The surface that the binder covered was a largely acidic face of a GCN5 family acetyltransferase from Actinomycetes, where aspartates and glutamates lay among a few basic and nonpolar side chains. The binder was a nanobody. All structures and binding outcomes described here came from computation, and none was measured.

Target sequence: MERRTPPKVTVRPYRPEDWDAIARIHDIARLDELRCSVGLEAFLTLAETHEEEGLFDGDLWVAEADDGTGEGPQVAGFAAFADAELTWLYVDPARYRQGIGRILLGQVLSADDSARIECTVLAGNDHARALYESAGFTVVETKTGKLAGNERFAATGHVMEWHRP

Starting nanobody: QVQLQESGGGLVQAGGSLRLSCAKSGRDSRRYSMGWFRQAPGKEREFVAAIGRYFGFVNYADSVKGRFTILRDKGMNTAYLQMNSLEPEDTAVYYCAAFDRSSDDEEEADFWGQGTQVTVSS

The two are predicted to dock like this:
């Protein structure tokens, strides 16, 4: 519960050894996201969805956190970017409010030279939306519809844009 | 300019299955939502299915719900139409379509493919 010293967080490119960690993080964090929006019956694991949604199509960054306990750095989140779109951003729920999402987002925005970057967020995911807004993303469109692969479930989502100064 | 190329059409017996593919290419083609329309002889072209660029939201004509599934690949440049439980009434030329707009107006598309024939025999 209480941390005396903030963990040291670094960001680096994805390595194949990270797969189990990012899949676990996605699957846990995605369940929280779906509880706020479309419900748990719409859940798909990272293993089930990553090829269709292009996880490896561009940059894939991994955040590591080191608590200073001698256990070394542990994977704490990841973000993916392709074709001027932030396509994935997830942080281990056990490490929320440690600035990891902001650090990942900063890496994505600094590593690319696109004049305009898009992202999307499901309605009800207020933490992710607030993170994106704090970095300068704004909502440009809101859409409601049924999810591919889970057409029994309707969802509402926001398209957001960021413009490079 | 977006270009669309369909494949996968053919002759199939009633109750059978067929998968259509559509490759999308050209400048900024990834920005376009994709869908399928069909035209049977003597009829107007009608909407079949669409998948949105954002969130992957899907929409289907009532006549194909539960039988057809629209999918796209991870690069958003290929759409598929999986057609199951085919009926003779599904016989038509199937056209791939691309939509520049975020509108739900499935009656109009900005770009069209050449079409691929699907024939369902009794």
């Amino acid at each position: 519960m209480e941390r005396r010293t903030p963990p040291k967080v670094t960001v680096r490119p994805y390595r194949p050894e990270d797969w189990d960690a990012i899949a676990r993080i996605h699957d846990i964090a995605r369940l929280d996201e779906l509880r706020c929006s479309v419900g748990l019956e719409a859940f798909l694991t990272l293993a089930e969805t990553h090829e269709e949604e292009g996880l490896f199509d561009g940059d894939l960054w991994v955040a590591e956190a080191d608590d200073g306990t001698g256990e070394g750095p542990q994977v704490a989140g990841f973000a993916a970017f392709a074709d001027a779109e932030l396509t994935w951003l997830y942080v281990d729920p056990a490490r929320y409010r440690q600035g990891i999402g902001r650090i990942l987002l900063g890496q994505v925005l600094s590593a690319d030279d696109s004049a305009r970057i898009e992202c999307t967020v499901l309605a009800g995911n207020d933490h992710a939306r607030a993170l994106y807004e704090s970095a300068g993303f704004t909502v440009v469109e809101t859409k409601t519809g049924k999810l591919a692969g889970n057409e029994r479930f309707a969802a509402t989502g926001h398209v957001m844009e960021w413009h490079r100064p | 300019q977006v270009q669309l190329q369909e494949s996968g059409g053919g002759l199939v017996q009633a109750g059978g299955s067929l998968r259509l593919s559509c490759a999308k290419s050209g400048r900024d083609s990834r920005r376009y939502s994709m869908g399928w329309f069909r035209q049977a002889p003597g009829k107007e072209r009608e909407f079949v299915a669409a998948i949105g660029r954002y969130f992957g939201f899907v929409n289907y004509a009532d006549s194909v719900k539960g039988r057809f599934t629209i999918l796209r690949d991870k690069g958003m440049n290929t759409a598929y139409l999986q057609m199951n439980s085919l009926e003779p009434e599904d016989t038509a030329v199937y056209y791939c379509a691309a939509f520049d707009r975020s509108s739900d107006d499935e009656e109009e598309a900005d770009f069209w493919g050449q079409g691929t024939q699907v024939t369902v025999s009794s």

Residues are numbered sequentially along each chain, without an antibody numbering scheme. At the start, the nanobody's CDR2 loop made most of the contacts, reaching from target E85 and E118 to the stretch around target K146, while CDR1 lay near target D83. Each trial made one replacement in the baseline, the best design up to that point, and was compared with it.

Trial 1 made V58R in CDR2, and predicted affinity fell sharply. The valine had rested against target A148 and E151, its backbone hydrogen-bonded to that of target K146. Arginine might have paired with the glutamate, but the variant could not be placed reliably on the target. A long, charged side chain may have been a poor fit beside this backbone pairing. V58 was retained.

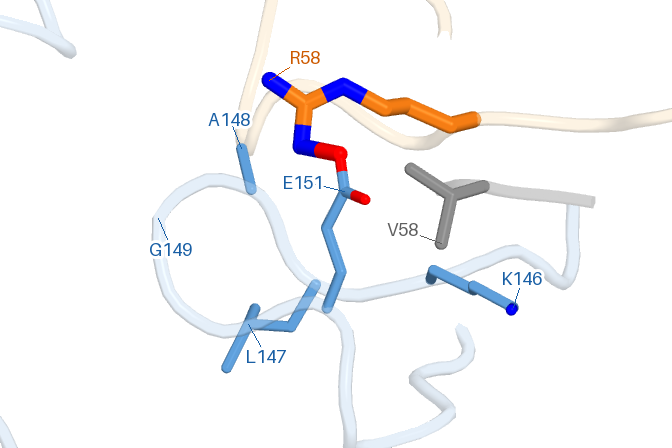
V58R near target K146, A148 and E151, with the old side chain in gray, the new one in orange and target residues in blue. Throughout, dashed lines are the polar contacts of just the one model drawn; a bond that most other predictions lack is treated as absent in the text.

With F55L, also in CDR2, trial 2 reduced predicted binding. The phenylalanine had lain against target T120, L122, G157 and H158. Leucine kept these contacts except H158, and the neighboring binder Y54 lost touch with target K143. Although small contacts appeared elsewhere, a branched side chain seemed to fill the space less well than a flat ring. The baseline stood.

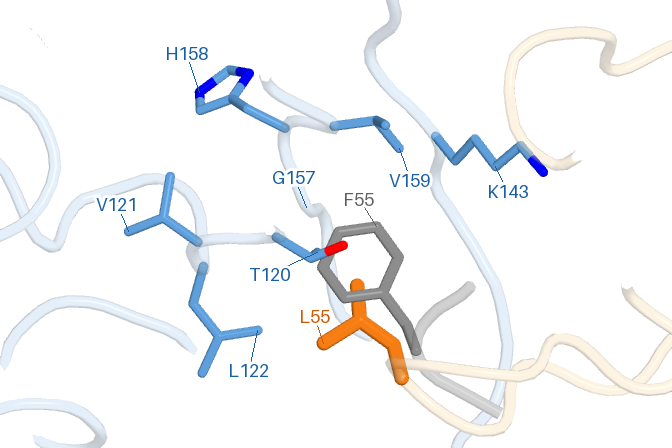
F55L among target T120, L122, G157 and H158.

Trial 3 tested F57Y in CDR2 and left predicted binding essentially unchanged. The phenylalanine had spread across target K143 through L147 and A155, whereas tyrosine, in a rearranged complex, touched only K143. Binder V58 lost its backbone bond to target K146, but binder F55 formed one instead, which may have compensated. The tyrosine was not adopted.

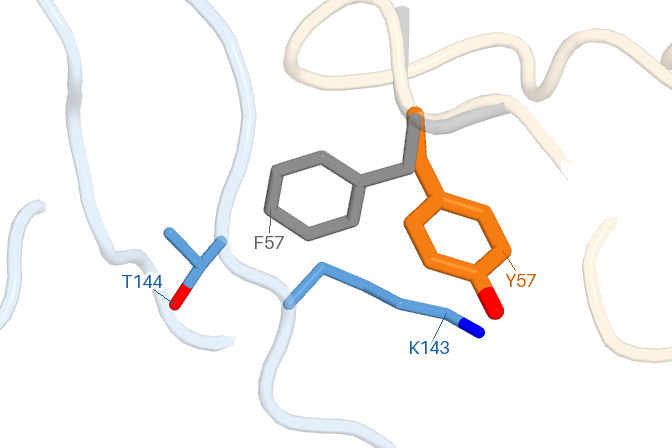
F57Y beside target K143 and T144, with the old binder overlaid on the new pose.

Trial 4 reversed a charge in CDR1 with R30E, and the modelled interface improved. The arginine had formed salt bridges with target D83 and E85. Glutamate gave these up and sat against D83, a pairing that should repel, so its own contacts did not explain the gain. The nanobody also settled differently: its R53 hydrogen-bonded to the backbone of target D83, and its Y54 left target K143 and V159 for G54 and D57. Removing the arginine may have permitted this arrangement. R30E entered the baseline.

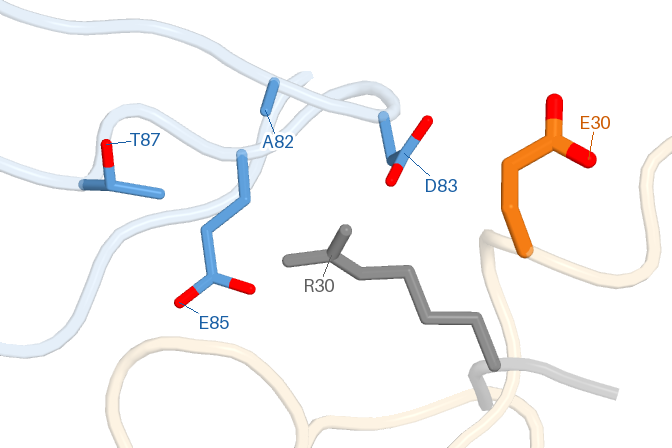
R30E near target A82, D83, E85 and T87.

In trial 5, F55Y made no appreciable difference to predicted affinity. In the new baseline, the phenylalanine touched target T120 and L122 and made a backbone hydrogen bond to target E85. Tyrosine instead leaned on and hydrogen-bonded to the target's own R30, with its backbone bonded to target E53. The exchange appeared to be roughly even, and F55 stayed.

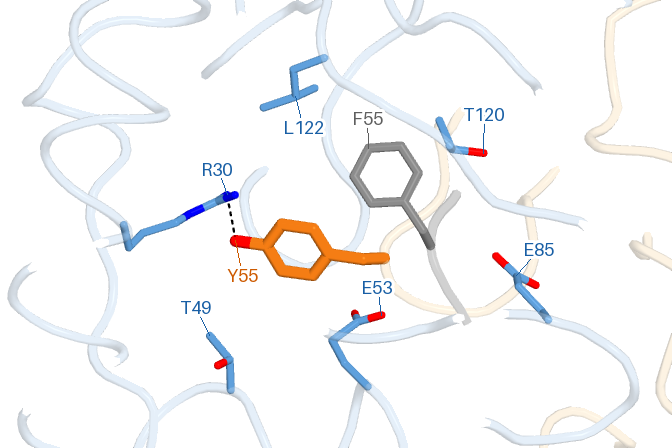
F55Y with target R30, E53, E85, T120 and L122.

Trial 6 introduced F57Q, and the modelled interface deteriorated severely. The ring had covered target K143, G145, L147 and A155 through G157, and with glutamine no dependable complex emerged. Glycines leave the backbone exposed, offering a surface that a flat ring can lie on. A flexible, polar amide probably could not cover it as phenylalanine had, and it was discarded.

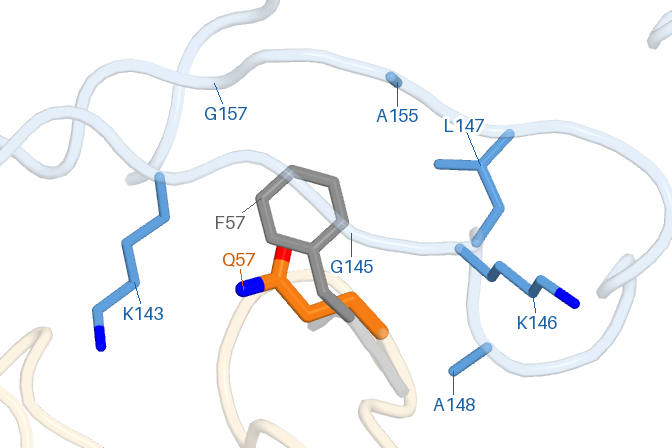
F57Q near target K143, G145, L147, A155 and G157, with the variant overlaid on the earlier design's pose.

After F55H in trial 7, predicted affinity rose. Histidine left the phenylalanine's partners, target E85, T120 and L122, and nestled against target E53, T87 and W88. It hydrogen-bonded to the backbone of T87, while its own backbone bonded to E53. Binder Y54 gained a hydrogen bond to target D57, though binder R101 lost a salt bridge to target E161. Tyrosine had also brought the E53 and D57 bonds without benefit, so the fit of a compact, polar ring against T87 and W88 was the likelier advantage. H55 joined E30 in the baseline.

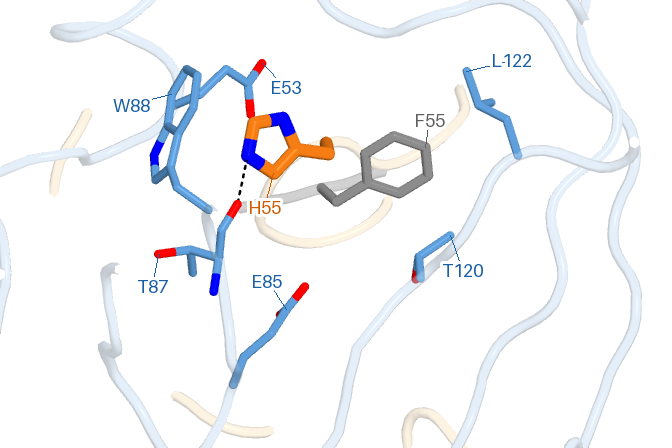
F55H with target E53, E85, T87, W88, T120 and L122.

Trial 8 turned to CDR3 with S102D, and predicted binding was unchanged. The serine had only grazed target R116, E118, E141 and E161, and aspartate merely brushed target K143. A charge so loosely engaged probably had little to contribute, and the serine remained.

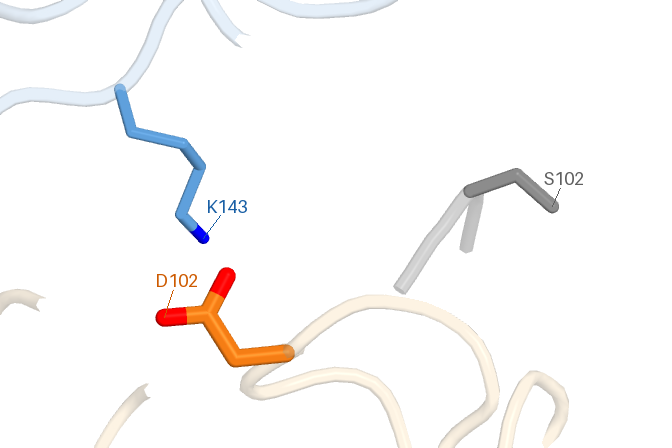
S102D near target K143, with the old binder overlaid on the new pose.

S103A, at the next CDR3 position, left the modelled interface about as good as before in trial 9. A faint contact with target E141 gave way to an equally faint one with target K143. The serine hydroxyl seemed dispensable, but removing it earned no place in the baseline.

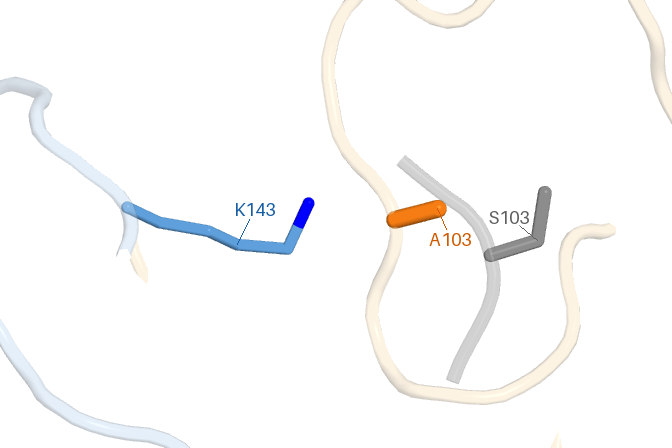
S103A near target K143, with the old binder overlaid on the new pose.

Trial 10 tried S103E, and predicted affinity held level. Like alanine, glutamate traded the marginal contact with target E141 for one with K143, and it formed no salt bridge to that lysine. The similar behavior of such different side chains suggested a position on the fringe of the interface. S103 was kept.

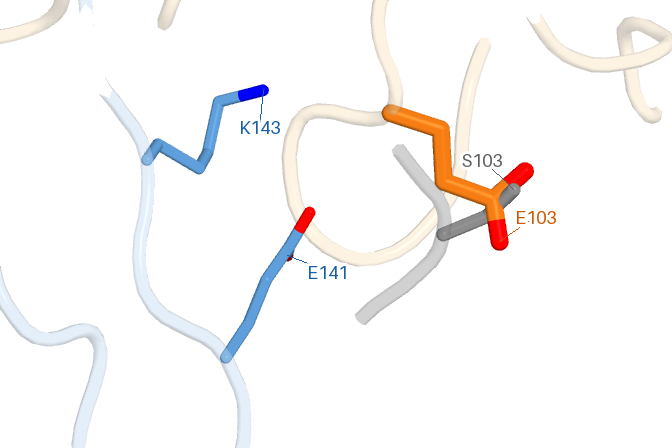
S103E near target E141 and K143, with the old binder overlaid on the new pose.

Trial 11 made R101Y in CDR3, and predicted binding was greatly reduced. The arginine had formed salt bridges with target E85 and E118, hydrogen-bonded to target T120 and lain against target V159. The tyrosine variant found no convincing placement, plausibly because a neutral ring could not balance the clustered negative charge. The arginine stayed.

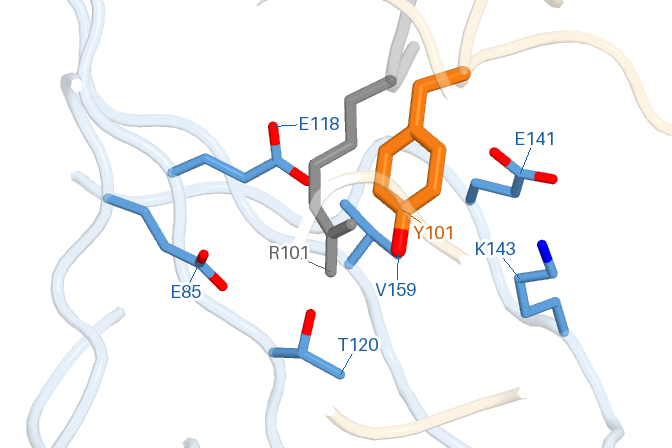
R101Y among target E85, E118, T120 and V159.

With R53W in CDR2, trial 12 brought a steep fall in predicted affinity. This arginine had also paired with target E85 and E118, and had hydrogen-bonded to the backbone of target D83. Tryptophan made no lasting contact, the nanobody moved, and binder R31 lost its hold on target A84 and R116. Binder Y54 took over the bond to D83, but apparently could not make up for the missing salt bridges. The replacement was dropped.

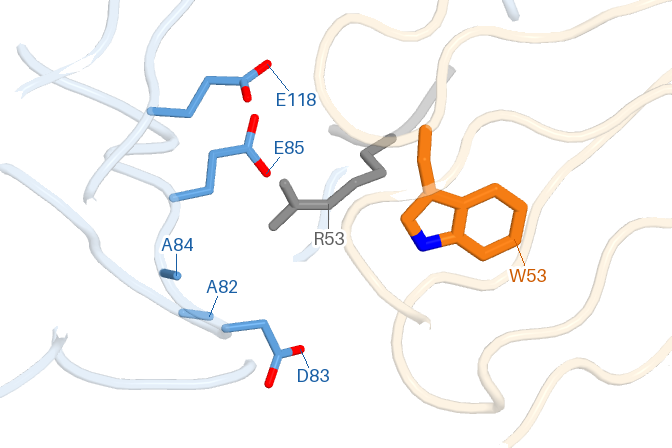
R53W near target D83, A84, E85 and E118.

In trial 13, R31W in CDR1 caused the modelled interface to deteriorate. The arginine had touched target A84 and hydrogen-bonded to the backbone of target R116, despite the nearby positive charge of that residue. Tryptophan lay against both residues but lost the hydrogen bond, which seemed to be worth more than relief from the repulsion. R31 was retained.

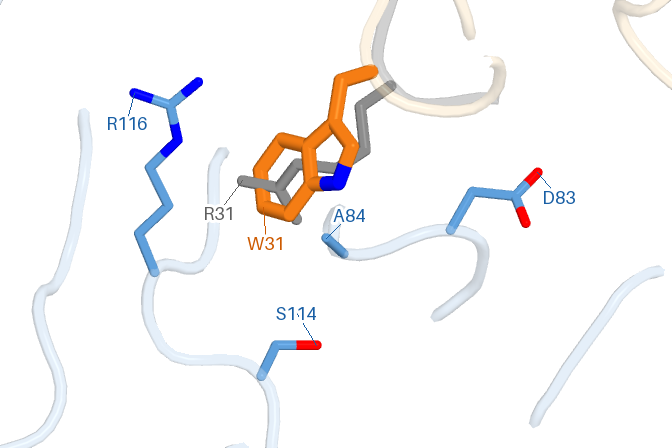
R31W beside target A84 and R116.

Trial 14 revisited CDR1 with E30Y, and predicted binding was improved. The glutamate had pressed its negative charge close to target D83. Tyrosine kept the contact without the repulsion and extended it to target A84, which probably helped. Elsewhere, binder R101 regained its salt bridge to target E161, while binder D100 lost one to target R116. Y30 was carried forward with H55.

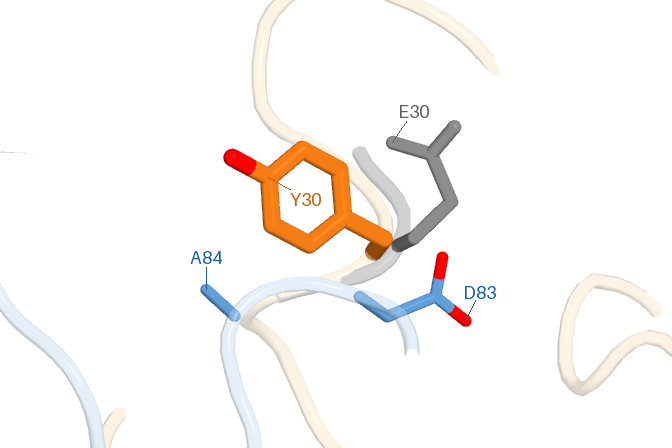
E30Y beside target D83 and A84.

Trial 15 placed F57P in CDR2, and predicted affinity dropped steeply. As with glutamine, the ring's broad contact from target K143 to G157 was replaced by no trustworthy complex. Proline lacks an aromatic face and also restricts the backbone, so it may have distorted the loop as well. F57 remained.

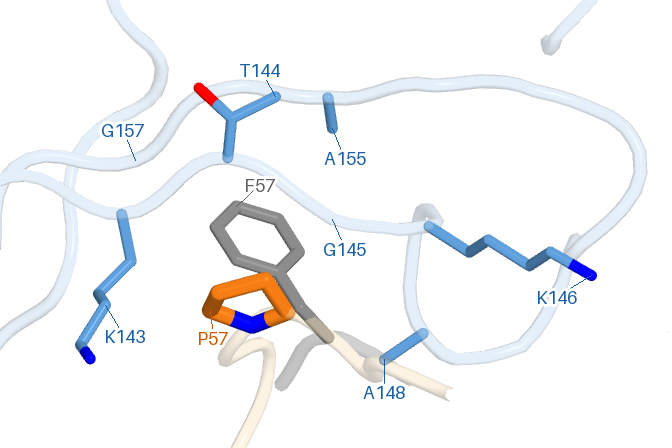
F57P near target K143, G145, A155 and G157.

The best design overall was the one from trial 14, which differed from the start by R30Y + F55H. Its predicted binding was much improved over the starting nanobody, although confidence in the modelled interface was only moderate.

Final nanobody: QVQLQESGGGLVQAGGSLRLSCAKSGRDSYRYSMGWFRQAPGKEREFVAAIGRYHGFVNYADSVKGRFTILRDKGMNTAYLQMNSLEPEDTAVYYCAAFDRSSDDEEEADFWGQGTQVTVSS

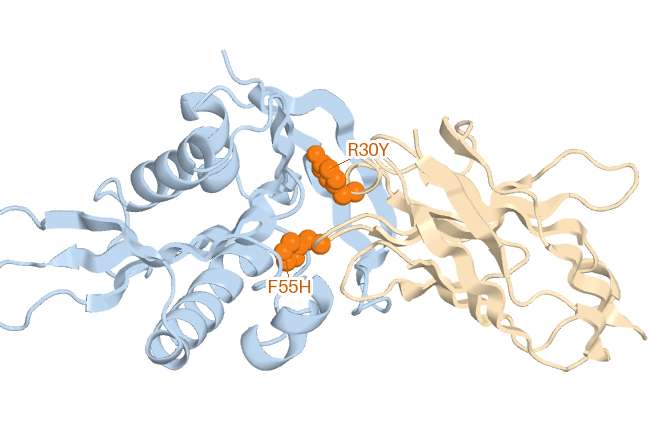
The whole final complex, with the target in pale blue, the nanobody in pale orange and the side chains that differ from the start as orange spheres.

Against this target, the predictions favored an interface carried by CDR2, with support from CDR1 and CDR3. On the binder, they favored arginine at 53 to meet target E85 and E118, arginine at 101 to pair with nearby glutamates (E161 in the final model), and arginine at 31 to reach the backbone of target R116. Position 57 needed an aromatic ring, with phenylalanine covering the patch around target G145 and G157, and position 58 did better with compact valine beside the backbone pairing to target K146. Histidine suited position 55, against target T87 and W88, and neutral tyrosine suited position 30, over target D83 and A84. Binder Y54 made extensive contacts but was never varied, while the replacements at 102 and 103 made little difference.

The predictions argued against aromatic replacements for the arginines at 31, 53 and 101, glutamine or proline at 57, and leucine at 55. They also argued against choosing positive charge simply because the surface was acidic: arginine was the least favored of the residues tried at both 30 and 58.